# Designing a minibinder against a PqqD family protein

The target is a PqqD family protein from Cytophagales.

Target sequence: MFNIFKKKPKEVPPFHELEKSEQKDQFFKRLSQWDWLDSDTIHVIDRNAPRMITMDPWPQLVFLSAKGQITISEFVYEMVGKYGRSQTVPEELDVIVLDTIDRLINEGLIALLNEQEVLPYYIDLPTSMQEKEKAERLMIRDNFLKK

Starting binder: MKKPFFEWIGDPDDPEIQKRRIRVAKKILKLFVEYKPGLSEEIIESIDDPDELQELLNEVLEYLVEHKEEEIKNSKNPKAKELFRWLIVISRSQ

Predicted complex (target, then binder):
């Protein structure tokens, strides 16, 4: 019997490096304030050093997704879902994500968590969308700039 | 300081990423043209090398931190003022 509307299976790589990662089930959150520079690009202000950081697309996507609500494994499979039926999911997608996360950790821009956390207001929203007095009050409450 | 004032994070081996880096660096530099002697939009637009733009941006930001703090604090450009303010606040709190 011939099916004229045959579904095309999505090929999902085995993600060997993800499966070996001891960090795969950890959540991740961003540690720095940020804002849109334009419709496509963010800038990040490093609270640990006086620097302005601009990110290539993969680091930017990881940073923006770092809300403390999903694990590294969940993020990799969320990225698989971004590929359509006619697109090939890169076999190295897990390596790209893991390397990007390691780089951002080493720069002090994200951290790993064992449990979900909600981002502070002044880190969650782009700074241009924040109420200035509310953000300053919360940053003082949290001693955000102390360290 | 242990870190330069401006950094890229990522892997620049893709030509489209290189073009994006050039565009973004030029956008940031243009925020500060009126504060850095010798800087102009024409000079900025003449540079097509993202590493050269990064070096220029670091030179500009270093100059601004040293010489133009008060002028930029009073800038009518809110993006320039916000970006520069955070550099100064973080620099002095550490």
């Amino acid at each position: 019997m011939f099916n004229i509307f045959k579904k095309k299976p999505k090929e999902v790589p085995p993600f060997h490096e993800l499966e070996k990662s001891e960090q795969k089930d950890q959540f991740f959150k961003r540690l720095s304030q940020w804002d849109w520079l334009d419709s496509d690009t963010i800038h990040v202000i490093d609270r640990n050093a006086p620097r302005m950081i601009t990110m290539d697309p993969w680091p930017q996507l990881v940073f923006l997704s770092a809300k403390g609500q999903i694990t590294i494994s969940e993020f990799v499979y969320e990225m698989v879902g971004k590929y359509g039926r006619s697109q090939t999911v890169p076999e190295e997608l897990d390596v790209i994500v893991l390397d990007t996360i390691d780089r951002l950790i080493n720069e002090g821009l994200i951290a790993l968590l064992n449990e979900q956390e909600v981002l502070p207001y002044y880190i969650d929203l782009p700074t241009s969308m924040q109420e200035k007095e509310k953000a300053e009050r919360l940053m003082i409450r949290d001693n955000f700039l102390k360290k | 300081m242990k870190k330069p004032f401006f950094e890229w994070i990522g892997d620049p081996d893709d030509p489209e990423i290189q073009k994006r880096r050039i565009r973004v660096a030029k956008k940031i530099l243009k925020l500060f043209v009126e504060y850095k002697p010798g800087l102009s939009e024409e000079i900025i637009e003449s540079i097509d090398d993202p590493d050269e733009l990064q070096e220029l941006l670091n030179e500009v930001l270093e100059y601004l931190v040293e010489h133009k703090e008060e002028e930029i604090k009073n800038s009518k450009n809110p993006k320039a003022k916000e970006l520069f303010r955070w550099l100064i606040v973080i620099s002095r709190s550490q």

Every structure and effect described here is predicted, and none comes from a binding measurement.

## K27E

Problem: The starting binder is our template, the best design so far. What happens when K27E reverses a charge in its first helix?

Solution: Predicted affinity stays about level. Glu27 loses lysine's salt bridge to target Asp38 and its packing on Leu37. Even with like charges now adjacent, the design tolerates the change.

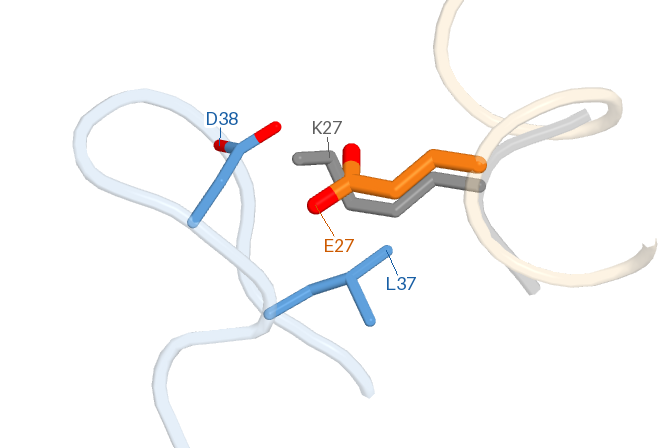
K27E beside target Leu37 and Asp38, with the old side chain gray, the new one orange and target residues blue. Here and below, any dashes link polar atoms that lie close in one sampled model; some don't hold up in repeat predictions, and the text doesn't count them.

## R20M

Problem: Can methionine replace arginine in the same helix?

Solution: Predicted affinity decreases. Arg20 forms a salt bridge with target Asp40 and hydrogen bonds to Thr41, Gln60 and the Met55 backbone. Met20 only packs against Asp56, so the lost polar network is the likely cost.

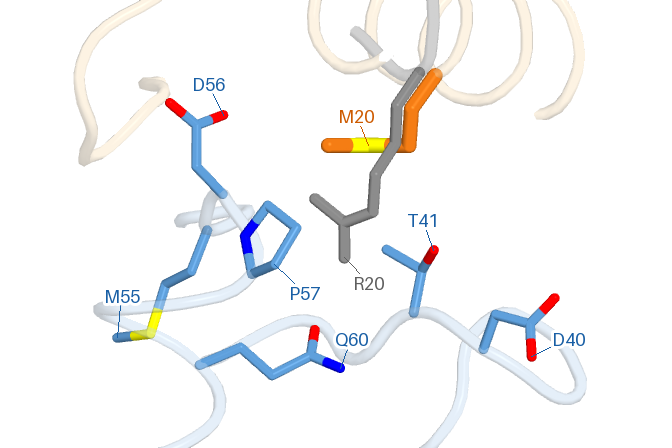
R20M with target Asp40, Thr41, Met55, Asp56 and Gln60.

## K79L

Problem: How does leucine fare in place of lysine in helix 4?

Solution: Predicted affinity increases, and this candidate becomes the template. A salt bridge to target Asp35 gives way to packing on Leu37, while binder Ile90 gains contact with target Pro50, Arg51 and Met52. Added hydrophobic contact may explain the gain.

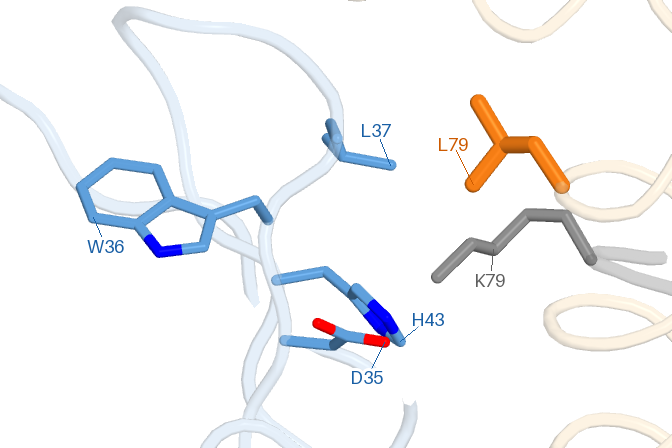
K79L with target Asp35, Trp36, Leu37 and His43.

## E7V+I9F+S93N

Problem: What follows from two mutations in the binder's strand and one in helix 4?

Solution: Predicted affinity increases again, and all three are carried forward. Val7 gives up a salt bridge to target Arg51 but adds packing on Ile53. Phe9 leaves Ile53 and reaches target Met55, Leu104 and Leu109. Both retain their backbone hydrogen bonds, while Asn93 loses serine's contact with target Pro50. Better nonpolar packing is plausible, though the contributions cannot be separated.

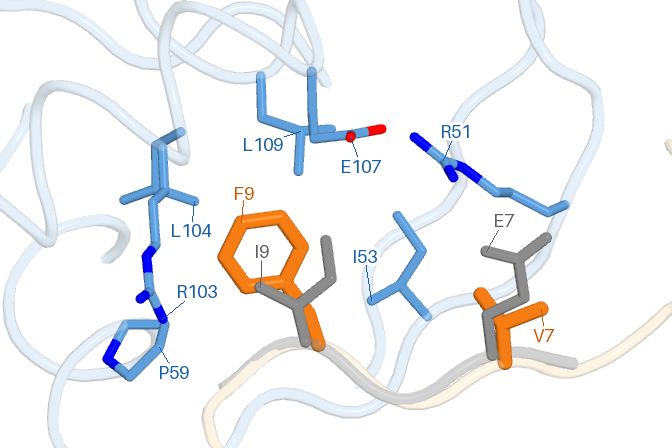
E7V+I9F with target Arg51, Ile53, Pro59, Leu104 and Leu109.

## A25L

Problem: Does a larger side chain at this helix 1 position matter?

Solution: It does: predicted affinity decreases. Neither residue steadily touches the target, so the effect is probably indirect. Elsewhere, binder Phe9 loses target Leu109, and binder Glu82 loses its hydrogen bond to target Thr127.

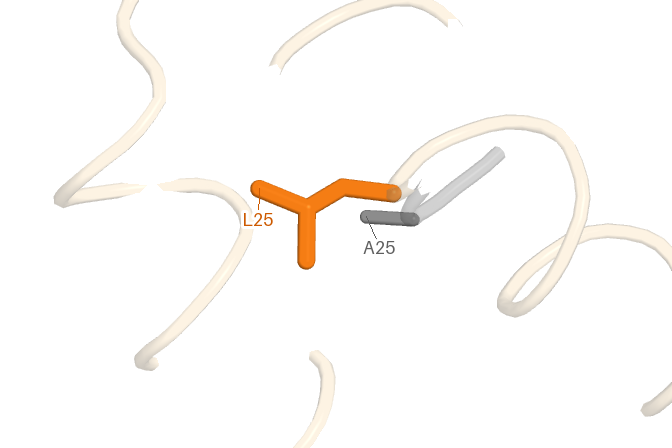
A25L, with no target residue near enough to draw.

## R21F+E82R+L83F

Problem: What if helices 1 and 4 each gain a phenylalanine and position 82 reverses charge?

Solution: Predicted affinity decreases sharply. Phe21 forfeits arginine's salt bridge to target Asp56. Arg82 pairs with target Asp35 but abandons Thr127 and Lys132, and Phe83 adds packing on His43. The new contacts apparently cannot offset the losses.

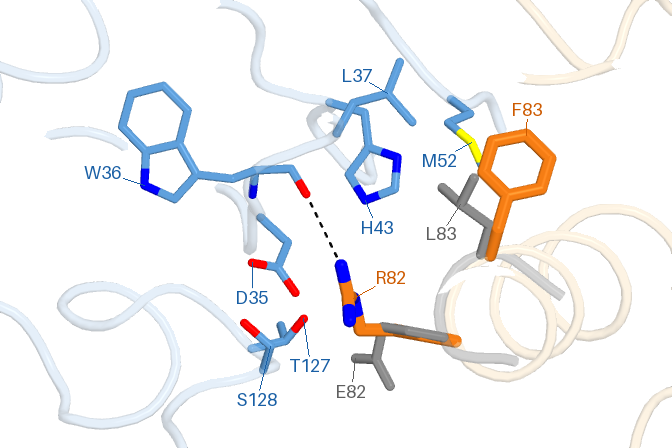
E82R+L83F with target Asp35, His43, Met52 and Thr127.

## L79K

Problem: What does restoring lysine in helix 4 do now?

Solution: Predicted affinity hardly moves, and the template keeps leucine. Lys79 trades packing on target Leu37 for a hydrogen bond to the Trp36 backbone. Leucine's earlier advantage may therefore depend on the rest of the binder.

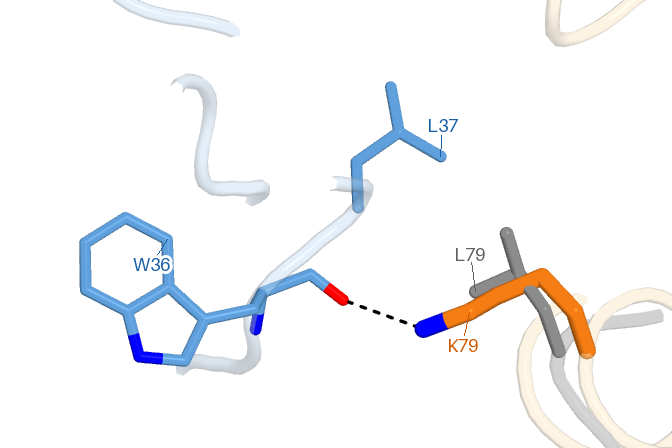
L79K with target Trp36 and Leu37.

## F9Y+R21H+Q94Y

Problem: How do tyrosines in the strand and at the C-terminus combine with histidine in helix 1?

Solution: A large decrease in predicted affinity follows. Tyr9 loses target Arg103 and Leu109, perhaps because its hydroxyl fits poorly among nonpolar groups. His21 lacks the salt bridge to target Asp56, while Tyr94 gains packing on Pro50. No single cause is isolated.

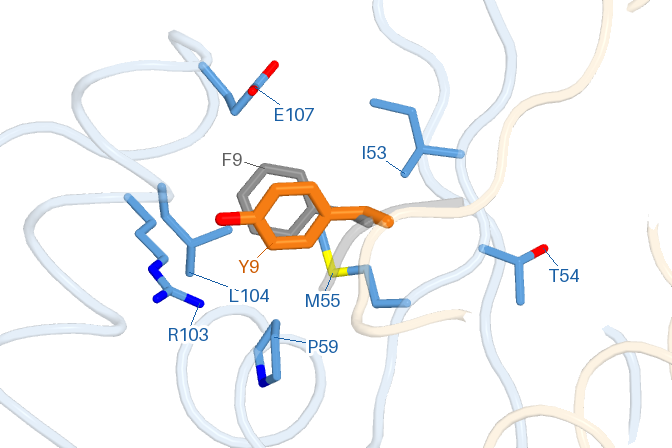
F9Y with target Met55, Pro59, Arg103 and Leu104.

## V7A+R20A+L87T

Problem: Can the strand and helices 1 and 4 accept smaller side chains?

Solution: Predicted affinity decreases. Ala7 keeps its backbone hydrogen bonds but no longer packs on target Arg51 and Ile53. Ala20 loses all steady target contact, and Thr87 only grazes target Met52, where leucine packed. Each loss could contribute.

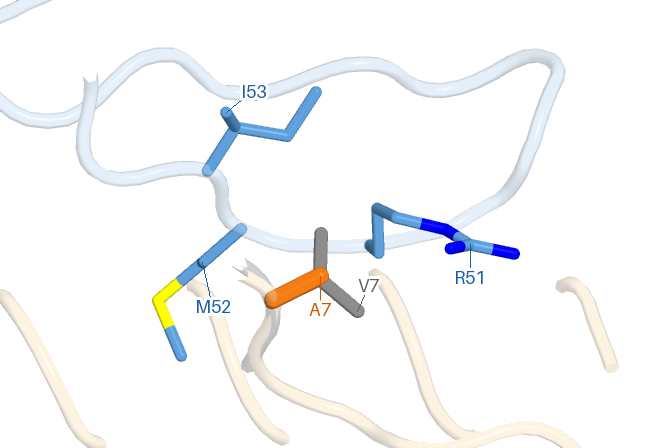
V7A with target Arg51, Met52 and Ile53.

## V7Y+R20Y+W86I

Problem: What about tyrosines in the strand and helix 1, with isoleucine in helix 4?

Solution: Here predicted affinity decreases steeply. Tyr7 preserves valine's contacts, and Tyr20 exchanges a hydrogen bond to target Gln60 for one to Thr41. Ile86 keeps target Ile45 but loses Gln33, Arg47 and Thr127, making it a suspect, though not the only one.

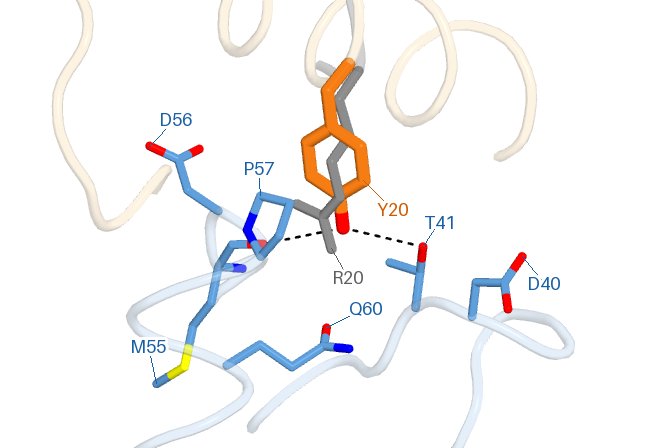
R20Y with target Thr41, Met55, Asp56 and Gln60.

## R21E+R85M+W86E

Problem: How does the binder respond to a more negative charge on helices 1 and 4?

Solution: Its predicted affinity decreases greatly. Glu21 cannot form arginine's salt bridge with target Asp56, and Met85 loses contact with Lys132. Glu86 hydrogen-bonds to target His43 but retains only Ile45 among tryptophan's partners.

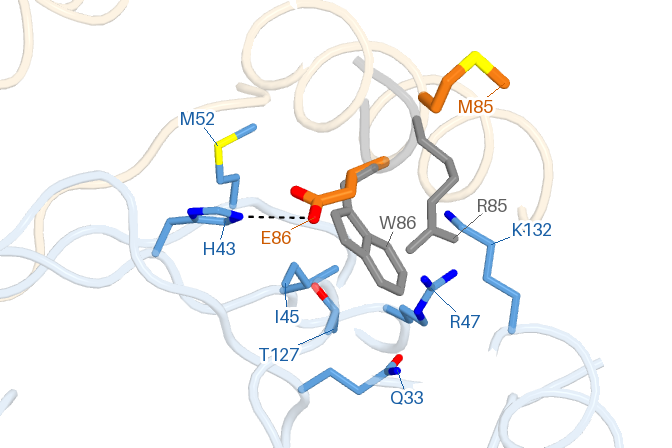
R85M+W86E with target His43, Ile45, Thr127 and Lys132.

## P4W+I28M+L79V

Problem: What do nonpolar exchanges in the N-terminal loop and helices 1 and 4 bring?

Solution: They decrease predicted affinity. Trp4, like proline, scarcely meets the target. Met28 still packs on target Leu37, whereas the shorter Val79 hardly reaches it. Since lysine is tolerated at 79, these contacts explain little.

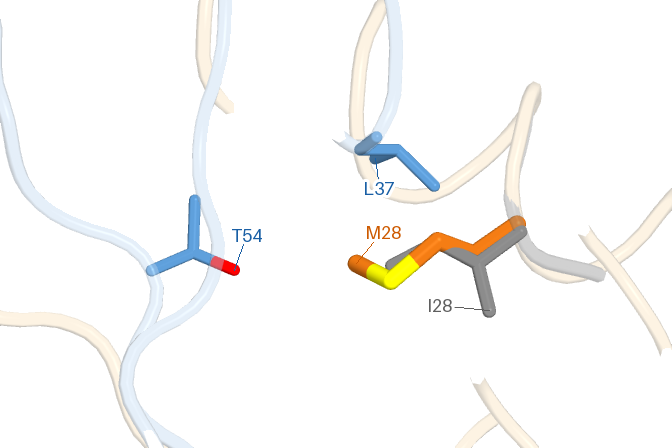
I28M with target Leu37 and Thr54.

## W86H

Problem: Can histidine stand in for tryptophan in helix 4?

Solution: Predicted affinity is essentially unchanged, and the template stays. His86 loses target Gln33 and Arg47 but keeps the packing on Ile45 and Thr127 and the hydrogen bond to Thr127. These may be the contacts that matter most.

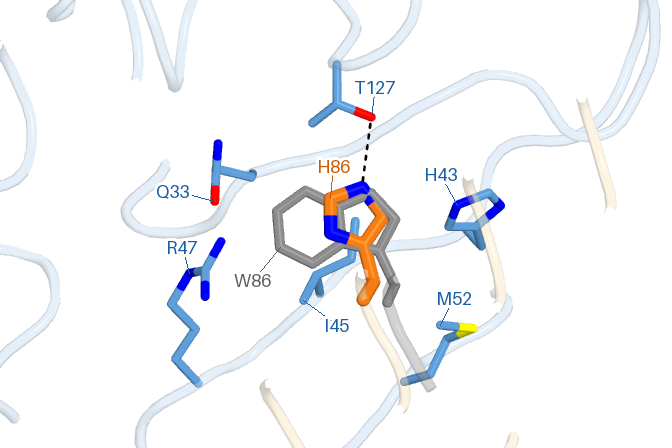
W86H with target Gln33, Ile45, Arg47 and Thr127.

## F9E+G10S+L79N

Problem: What happens with polar residues in the strand, the following loop and helix 4?

Solution: The decrease in predicted affinity is large. Glu9 loses phenylalanine's packing and backbone hydrogen bonds, and sits near the like-charged target Glu107. Ser10, like glycine, makes little contact, and Asn79 leaves target Leu37. Disrupted strand pairing probably contributes.

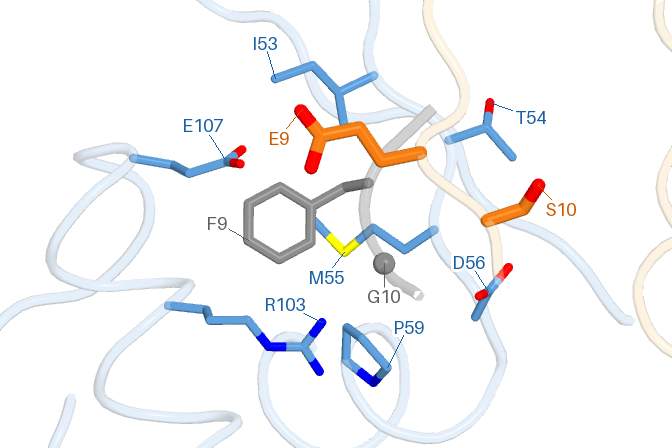
F9E+G10S with target Thr54, Asp56, Pro59 and Glu107.

## F9S

Problem: How does serine alone fare at this strand position?

Solution: Predicted affinity decreases. Ser9 keeps the backbone hydrogen bonds to target Thr54 and Asp56 and adds a bond to Glu107, but packs only on Met55. This suggests that the ring's contact with target Pro59, Leu104 and Leu109 matters in its own right.

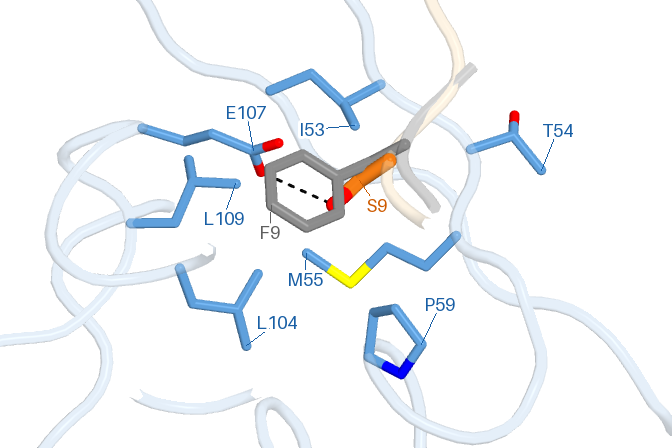
F9S with target Met55, Pro59, Leu104, Glu107 and Leu109.

## W86Y

Problem: Is tyrosine a substitute for tryptophan in helix 4?

Solution: With tyrosine, predicted affinity decreases. Tyr86 packs on target Ile45, Arg47 and Thr127 but loses Gln33 and the hydrogen bond to Thr127. Histidine also loses Gln33 without penalty, so the missing bond is the likelier reason.

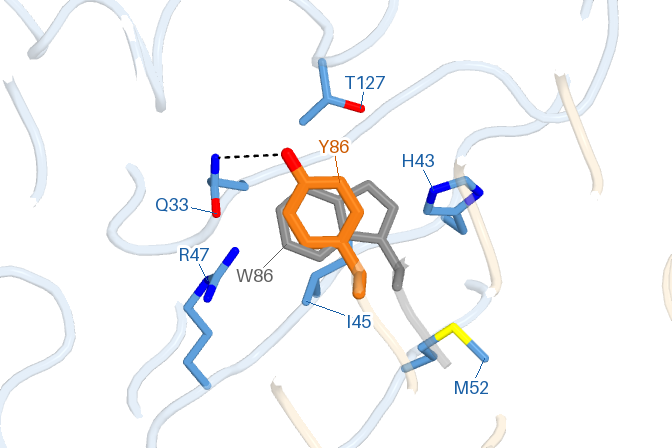
W86Y with target Gln33, Ile45, Arg47 and Thr127.

## V7T+W86T+N93W

Problem: What if the strand and helix 4 each take a threonine, and tryptophan enters near the C-terminus?

Solution: Together they decrease predicted affinity. Thr7 loses target Ile53, and Thr86 retains only Ile45. Trp93 gains packing on target Arg47 and Pro50, seemingly too little to compensate.

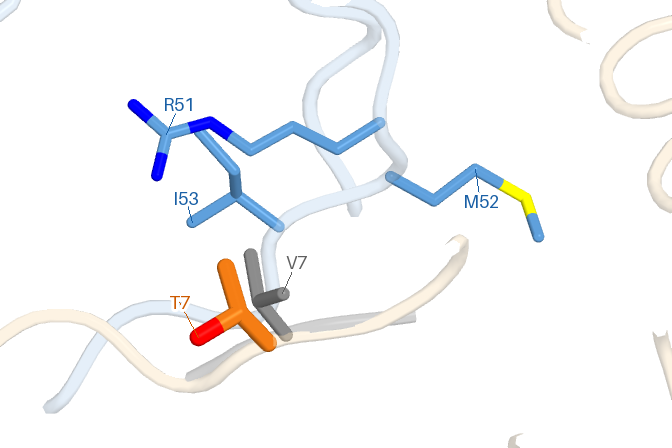
V7T with target Arg51, Met52 and Ile53.

## G10H

Problem: Does the loop after the strand accept histidine?

Solution: Predicted affinity decreases. His10 gains a backbone hydrogen bond to target Asp56, but binder Val7, Phe9 and Arg21 lose target Ile53, Leu109 and Asp56, respectively. Glycine's flexibility may help these residues settle into place.

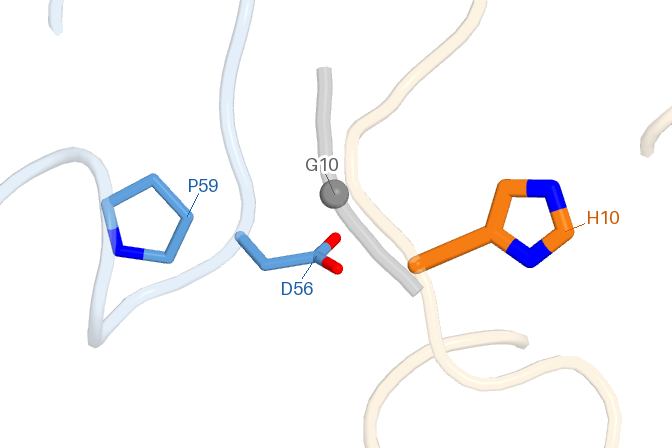
G10H with target Asp56 and Pro59.

## The resulting design

The best design carries E7V+I9F+K79L+S93N. Its predicted affinity exceeds that of the starting binder, and its interface is modelled with confidence.

Final binder: MKKPFFVWFGDPDDPEIQKRRIRVAKKILKLFVEYKPGLSEEIIESIDDPDELQELLNEVLEYLVEHKEEEIKNSKNPLAKELFRWLIVISRNQ

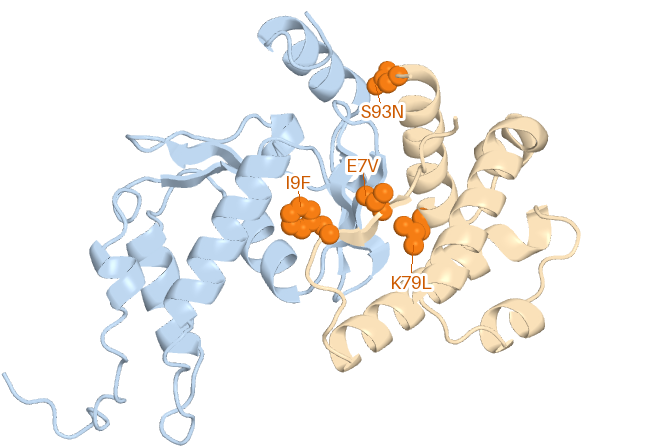
The final complex, with the target pale blue, the binder pale orange and side chains that differ from the start as orange spheres.

## What this target wants

The predictions favor a binder strand whose backbone pairs with target Met52, Thr54 and Asp56. Phenylalanine at binder position 9 suits the largely nonpolar patch of target Met55, Pro59, Leu104 and Leu109. Valine at 7 covers target Ile53, though it is never tested alone.

In binder helix 1, they favor Arg20 for its hydrogen bonds to target Gln60 and the Met55 backbone. Arg21 probably helps by pairing with target Asp56, but every replacement comes with other mutations.

In binder helix 4, they favor tryptophan or histidine at 86, packing on target Ile45 and hydrogen-bonding to Thr127. Binder Leu83, Leu87 and Ile90 supply nonpolar cover for target Met52. Position 79 accepts leucine or, in the final background, lysine.

The predictions argue against small polar or acidic residues at binder position 9, methionine at 20 and tyrosine at 86. They also disfavor histidine at 10 and leucine at 25, positions where the original small residues barely meet the target, if at all.